# Substitutions in a nanobody against a copper amine oxidase-like domain

The starting design was a nanobody set against a copper amine oxidase-like N-terminal domain-containing protein from a bioreactor metagenome. All structures were computed, and every statement about binding is a forecast from the modelled interface, not a measurement.

Target, possibly one domain of the protein: MLKRKIIITIGATTMTAGTDTVTLDAPAYINADSYTMLPVRAIAESFGATVTWDAASKTVTVLSGQRIISMTIGSKTMYINGTPVAMNTAAAITSDRTFLPVRDLANALGISAINWTEASGTVTLN

Starting nanobody: QVQLQESGGGLEQAGDSLRLSCAASGLTSSIFAMGWFRQAPGKEREFVAYIIWLGGRTYYTNSVKGRFTISRDNAKNTVYLQMNSLKPEDTAVYYCARKDDIGGPLTEENAAYWGQGTQVTVSS

Structure prediction before any mutation:
């Protein structure tokens, strides 16, 4: 797994992945239930994961090393290697991109550190 | 050291207004949300209102919607609760609460810091 520091600011159209600048099709946001929602594909691919979408089932699959993560839009349950993981808010599509709550996405990808800076509205993932 | 100091409580008559303040000190760059809970005698503490620090989106329990307004002053790290059209059932100790974790709404269970409380009494 690639070791990267992700810096993503609420509402911004780019994020930092290590020394790379990554353009976001849709920015991170805080949803109506007050959960911070991060773009799944941009974050996962920055760690070297493969992301696929199945339109019929509305399901995103992330392949990250030995992990197979699946999430279905509107469901509060994602699967990590077939094991159900409950989420407090559902996987969502916003501006044609899939979003997960920050803690659930970090859990899915094996990211252990999440930091928040209010002044800039910035989430840091290691 | 994080501290929350409430002020503005008091004795009012039904129909009157009152404004509560809560000033945060310590680690104020990490505030995610602040808000108010209240506890009437013999009752469990209940959610009243909270505000997300970034952008100022607000949330209210149903019984106070249209009567109470939560707001904030970022420069003073202070949250306010404007309470209009007070009713005797609003009588309670009002507690300020603060959450620094970005994982969801402010709840009694996930609040990291609490004030000492300020008494609001509304006579009929």
């Amino acid at each position: 797994m690639l070791k990267r520091k992700i810096i993503i600011t609420i509402g911004a159209t780019t994020m930092t992945a290590g020394t790379d600048t990554v353009t976001l099709d849709a920015p991170a946001y805080i949803n109506a239930d007050s959960y911070t929602m991060l773009p799944v594909r941009a974050i996962a691919e920055s760690f070297g994961a493969t992301v696929t979408w199945d339109a019929a089932s509305k399901t995103v699959t992330v392949l990250s090393g030995q992990r197979i993560i699946s999430m279905t839009i509107g469901s509060k349950t994602m699967y990590i290697n077939g094991t159900p993981v409950a989420m407090n808010t559902a996987a969502a599509i916003t501006s044609d991109r899939t979003f997960l709550p920050v803690r659930d996405l970090a859990n899915a990808l094996g990211i252990s550190a999440i930091n928040w800076t209010e002044a800039s509205g910035t989430v840091t993932l290691n | 050291q994080v501290q929350l100091q409430e002020s503005g409580g008091g004795l009012e008559q039904a129909g009157d207004s009152l404004r509560l303040s809560c000033a945060a000190s310590g680690l104020t760059s990490s505030i995610f949300a602040m808000g108010w809970f209240r506890q009437a005698p013999g009752k469990e503490r209940e959610f009243v209102a909270y505000i997300i620090w970034l952008g100022g989106r607000t949330y209210y329990t149903n019984s106070v919607k249209g009567r109470f307004t939560i707001s904030r002053d970022n420069a003073k790290n202070t949250v306010y609760l404007q309470m209009n059209s007070l009713k005797p059932e609003d009588t309670a100790v009002y507690y300020c609460a603060r959450k620094d974790d970005i994982g969801g709404p402010l709840t009694e269970e996930n609040a990291a810091y609490w004030g000492q409380g300020t008494q609001v009494t509304v006579s009929s």

Numbering runs sequentially along each chain, not by an antibody scheme. All three binding loops touched the target. CDR1 lay against target I30, W116 and E118, while CDR2 reached I10, E118 and the stretch from I30 to S34. CDR3 met target S34 and Y35, the hydrophobic patch of V102, W116 and V123, and the charge of R103.

## Trial 1: S29K+F32L+I52S

Binder S29 made a main-chain hydrogen bond with target E118, F32 rested on I30 and W116, and I52 grazed I30 and S34. The variant was predicted to bind more weakly than the start, which remained the incumbent, or best design so far. It had no reliable pose. Losing the aromatic ring may have mattered, but the substitutions were not separated.

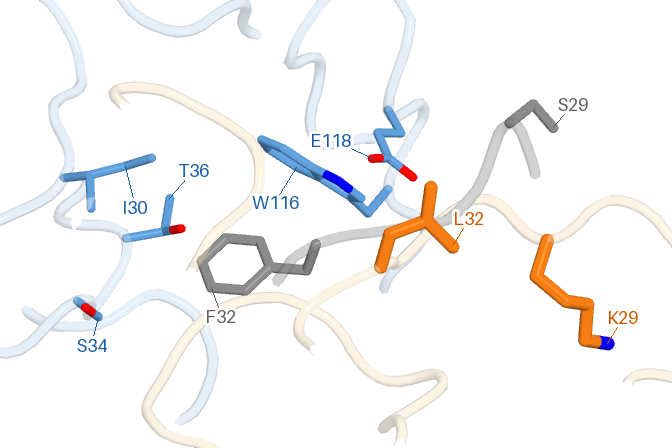
F32L and S29K near target I30, W116 and E118, with old side chains gray, new ones orange and target residues blue. Throughout, dashed lines are the polar contacts of just the one model drawn; only those that persist from model to model count as bonds in the text.

## Trial 2: F32L+Y50N+G104P

Binder F32 covered target I30 and W116, while Y50 and the G104 backbone hydrogen-bonded to target S34. By the model, this variant was far less likely to bind, and its placement was uncertain. Asparagine is shorter than tyrosine and proline has no backbone NH, so the bonds to S34 may have suffered.

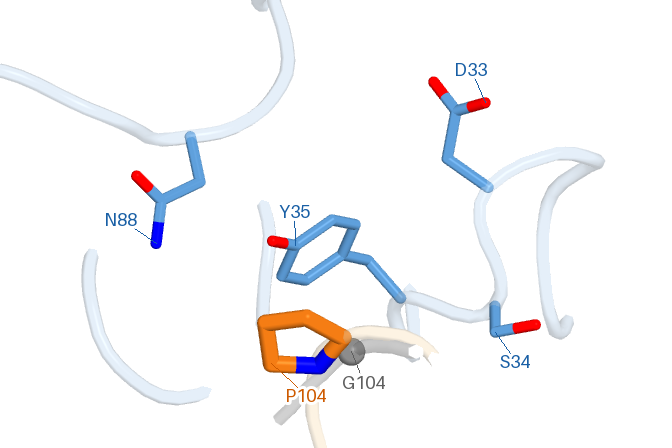
G104P laid onto the earlier pose, near target D33, S34 and Y35.

## Trial 3: I31H+F32Y+I102D

Binder I31 brushed target W116 and E118, F32 lay on I30 and W116, and I102 sat against V102, W116 and V123. Predicted binding was far weaker, with no trustworthy pose. Burying a carboxylate among hydrophobic residues is costly, which made I102D a plausible but unproven cause.

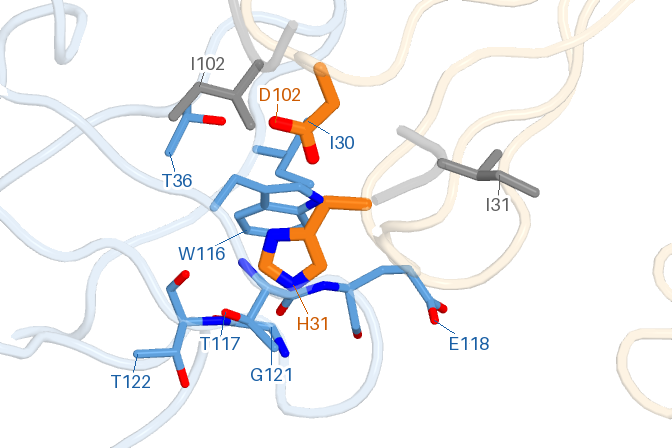
I102D and I31H laid onto the earlier pose, near target T36, W116 and E118.

## Trial 4: L54V

In CDR2, L54 leaned on target I10. With valine, the nanobody was predicted to bind about as tightly, and the incumbent stayed. V54 touched target W116 instead, apparently trading one hydrophobic contact for another.

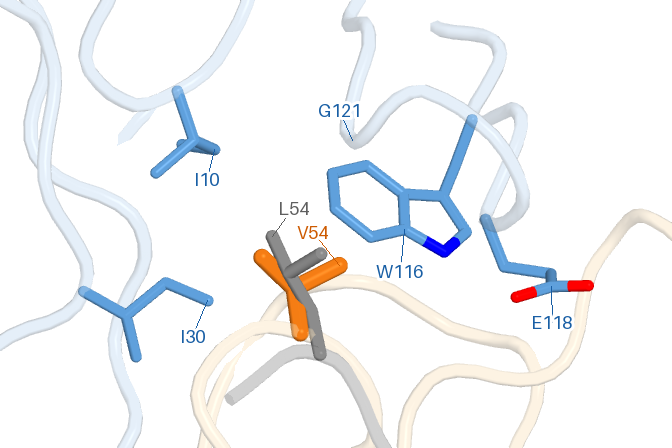
L54V near target I10, I30 and W116.

## Trial 5: I102W

I102 of CDR3 occupied the patch formed by target V102, W116 and V123. Tryptophan made binding less likely, by the model. No dependable pose emerged, but the indole was probably too bulky for this spot.

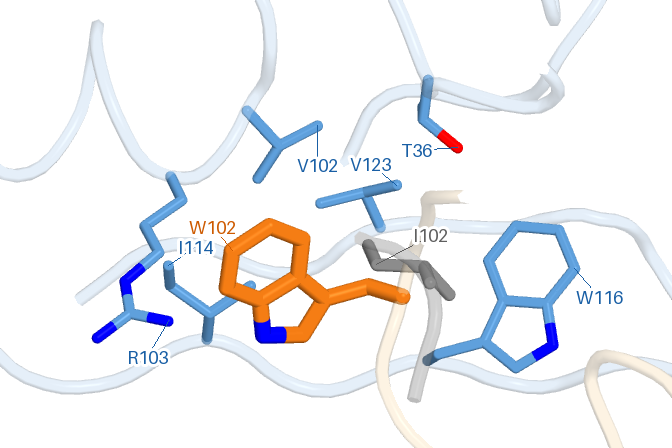
I102W among target V102, I114, W116 and V123.

## Trial 6: S29R+I31K+L54W

Binder S29 bonded to the target E118 backbone, I31 skimmed W116 and E118, and L54 met I10. The combination was predicted to bind much more weakly and could not be placed with confidence. Added positive charge evidently did not suffice despite the nearby glutamate, though the bulk of binder W54 could equally have been responsible.

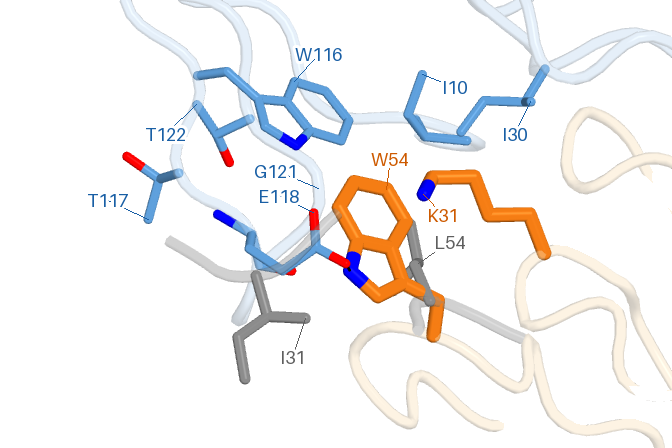
L54W and I31K near target I10, W116 and E118.

## Trial 7: D101Q

D101 in CDR3 formed a salt bridge with target R103. Modelled binding weakened with glutamine, and the pose became uncertain. A neutral amide cannot preserve the charge pairing, which likely contributed.

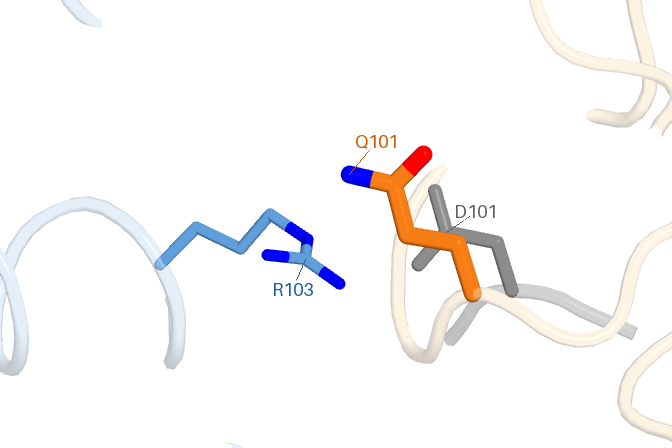
D101Q beside target R103.

## Trial 8: S29D

S29 in CDR1 held target E118 backbone to backbone. The aspartate variant was predicted to bind more tightly and became the incumbent. D29 kept that bond, and binder L54 gained packing against target W116. The new side chain had no evident partner, so any benefit was probably indirect, perhaps through how the loops settled.

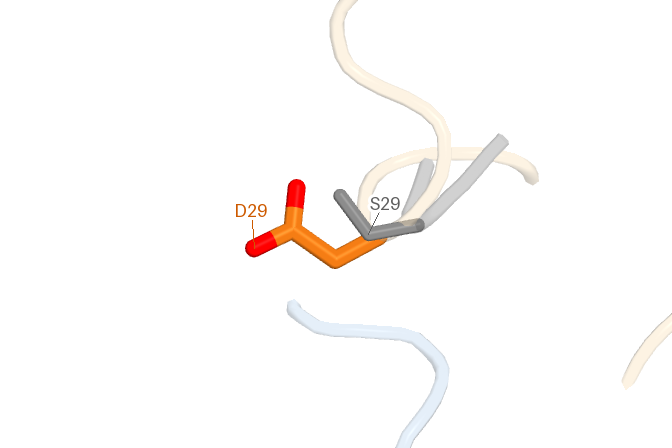
S29D, with no target residue close enough to be drawn.

## Trial 9: D101E

With S29D carried forward, binder D101 still paired with target R103. Glutamate left the nanobody far less likely to bind, by the model, and without a credible pose. Since the charge was unchanged, the extra methylene may have fitted poorly in this version of the loop.

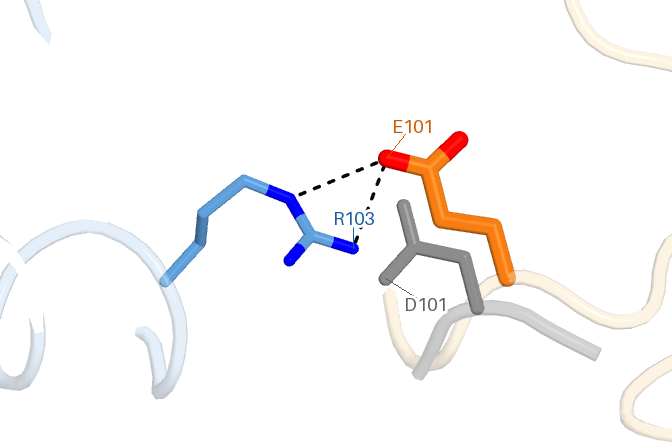
D101E beside target R103.

## Trial 10: I102F

Binder I102 now nestled against target V102, I114, W116 and V123. The prediction for phenylalanine was much weaker binding. Its contacts could not be assigned reliably, but together with I102W it suggested too little room for an aromatic ring.

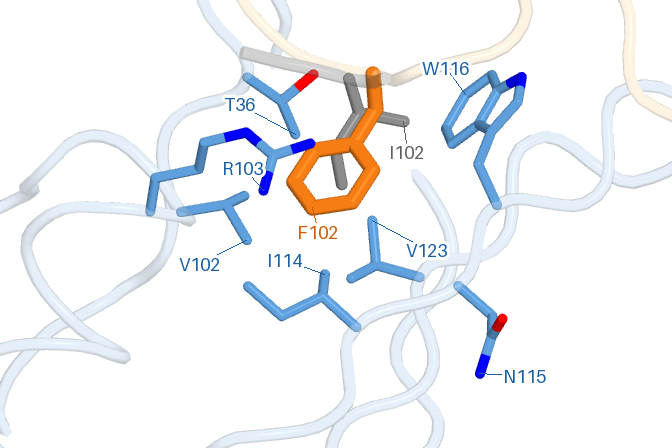
I102F among target V102, I114, W116 and V123.

## Trial 11: W53F

W53 in CDR2 lay against target E118. Predicted binding was essentially unchanged, so tryptophan stayed. F53 kept the contact, suggesting that a smaller ring sufficed. Binder framework residue R72 gained a salt bridge to E118, without a clear net benefit.

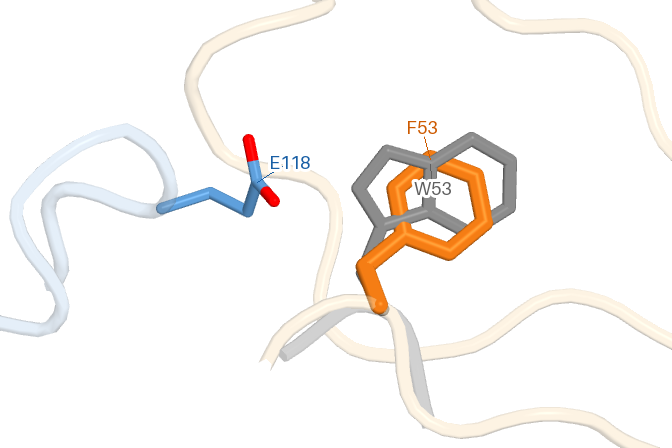
W53F beside target E118.

## Trial 12: L54M

In the incumbent, L54 touched target I10, W116 and G121. The methionine variant was about as likely to bind, by the model, and was not kept. M54 met the same residues, and binder N74 gained a hydrogen bond to target E118. As with valine, the site seemed tolerant of different hydrophobic shapes.

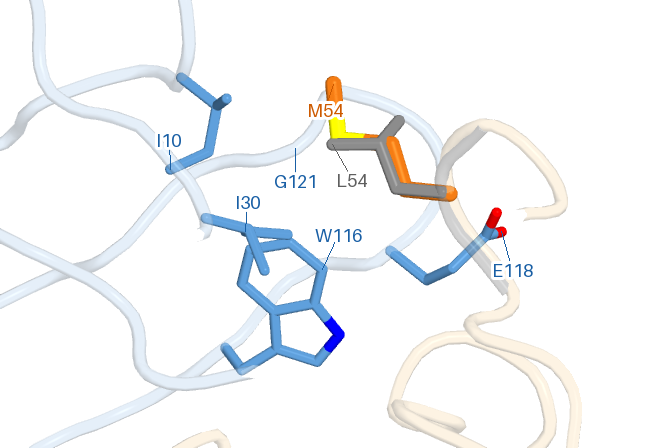
L54M near target I10, W116 and G121.

## Trial 13: I31L

I31 in CDR1 made a backbone hydrogen bond to target W116. Leucine brought a large drop in predicted binding, leaving no convincing pose. The contacts did not explain so large an effect, though isoleucine's β-branch may have helped shape the loop.

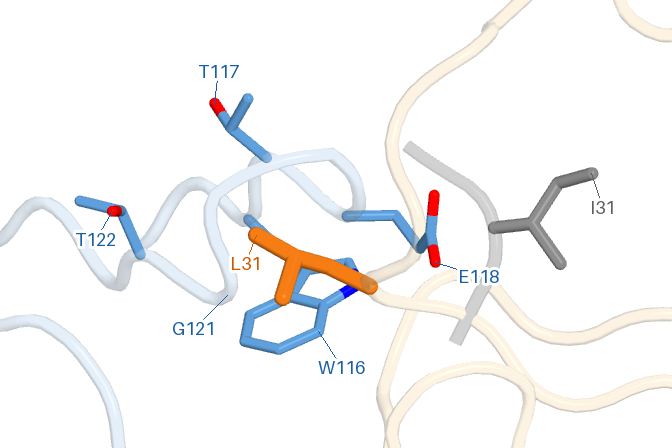
I31L laid onto the earlier pose, near target W116, T117 and E118.

## Trial 14: L54F+I102P+G103S

Binder L54 contacted target I10, W116 and G121; I102 covered V102, I114, W116 and V123; and G103 grazed S34 and Y35. This variant was predicted to bind far more tightly, and all three substitutions joined S29D in the incumbent.

F54 kept leucine's partners and added target S120. P102 rested on target I114 and W116 and made a backbone hydrogen bond to T36, while S103 lightly touched target residues 34–36 and 101–103. Proline may have stiffened CDR3 in a useful shape, and the phenyl ring may have covered more surface, but no substitution could be credited alone.

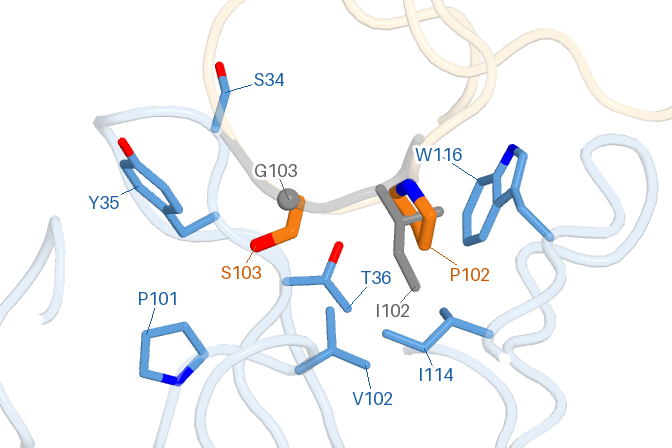
I102P and G103S near target S34, Y35, T36, I114 and W116.

## Trial 15: D101E

In the altered CDR3, D101 still bridged to target R103. This time glutamate left predicted binding about level, and the incumbent kept aspartate. E101 held the salt bridge, and binder S103 gained a hydrogen bond to the target T36 backbone. The contrast with trial 9 suggested that the remodelled interface could accommodate the longer side chain.

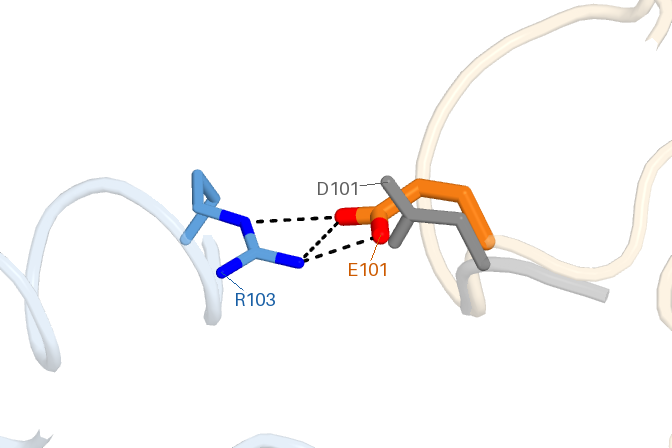
D101E with target R103.

## Trial 16: W53F

Binder W53, now next to F54, still rested on target E118. Here phenylalanine was predicted to tighten binding, and it entered the incumbent. F53 stayed on E118, and binder R72 again gained a salt bridge to that glutamate. The smaller ring may have let the arginine approach, but the same bridge appeared in trial 11, so the contacts did not explain the different outcome.

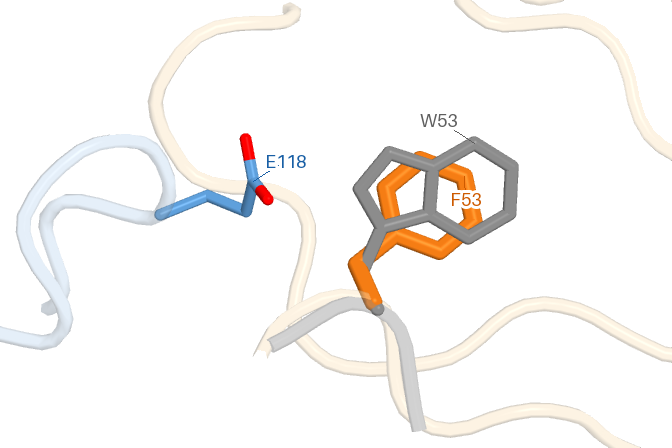
W53F with target E118.

## The final design and what the target favors

The best design came from trial 16. It carried S29D+W53F+L54F+I102P+G103S and was predicted to bind far more tightly than the start, with a confidently modelled interface.

Final nanobody: QVQLQESGGGLEQAGDSLRLSCAASGLTDSIFAMGWFRQAPGKEREFVAYIIFFGGRTYYTNSVKGRFTISRDNAKNTVYLQMNSLKPEDTAVYYCARKDDPSGPLTEENAAYWGQGTQVTVSS

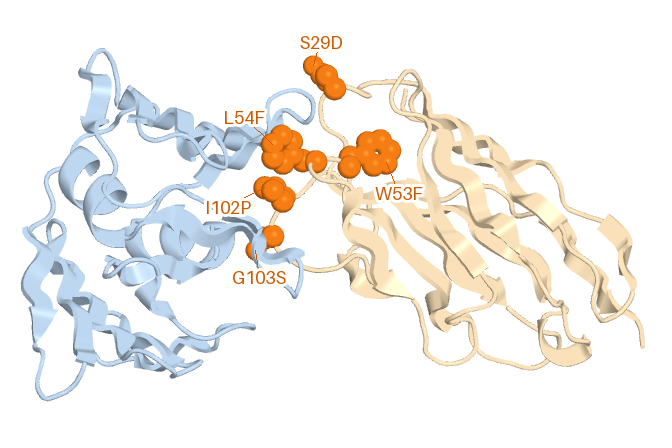
The whole final complex, with the target pale blue, the binder pale orange and side chains that differ from the start as orange spheres.

The predictions favor hydrophobic cover around target W116, supplied by binder F32, F54 and a compact residue at 102. Position 54 accepted several nonpolar side chains, and the best designs combined F54 with P102 and S103. On the polar side, they retained hydrogen bonds from binder Y50, R57, Y59, P102 and G104 to the target stretch from N31 to T36, with P105 against target Y35.

They also favor an acid at binder 101 facing target R103, with aspartate the safer choice. Around target E118, the preferred binder residues were D29, I31 and, in the final setting, F53 with the R72 salt bridge.

The predictions argue against aromatics at binder 102, glutamine at 101 and leucine at 31. A charge at 102, proline at 104, replacement of F32 and basic residues in CDR1 are also suspect, though they were tried only in combinations. Both D101E and W53F fared differently once nearby residues had changed, so a substitution is best judged in the design that will carry it.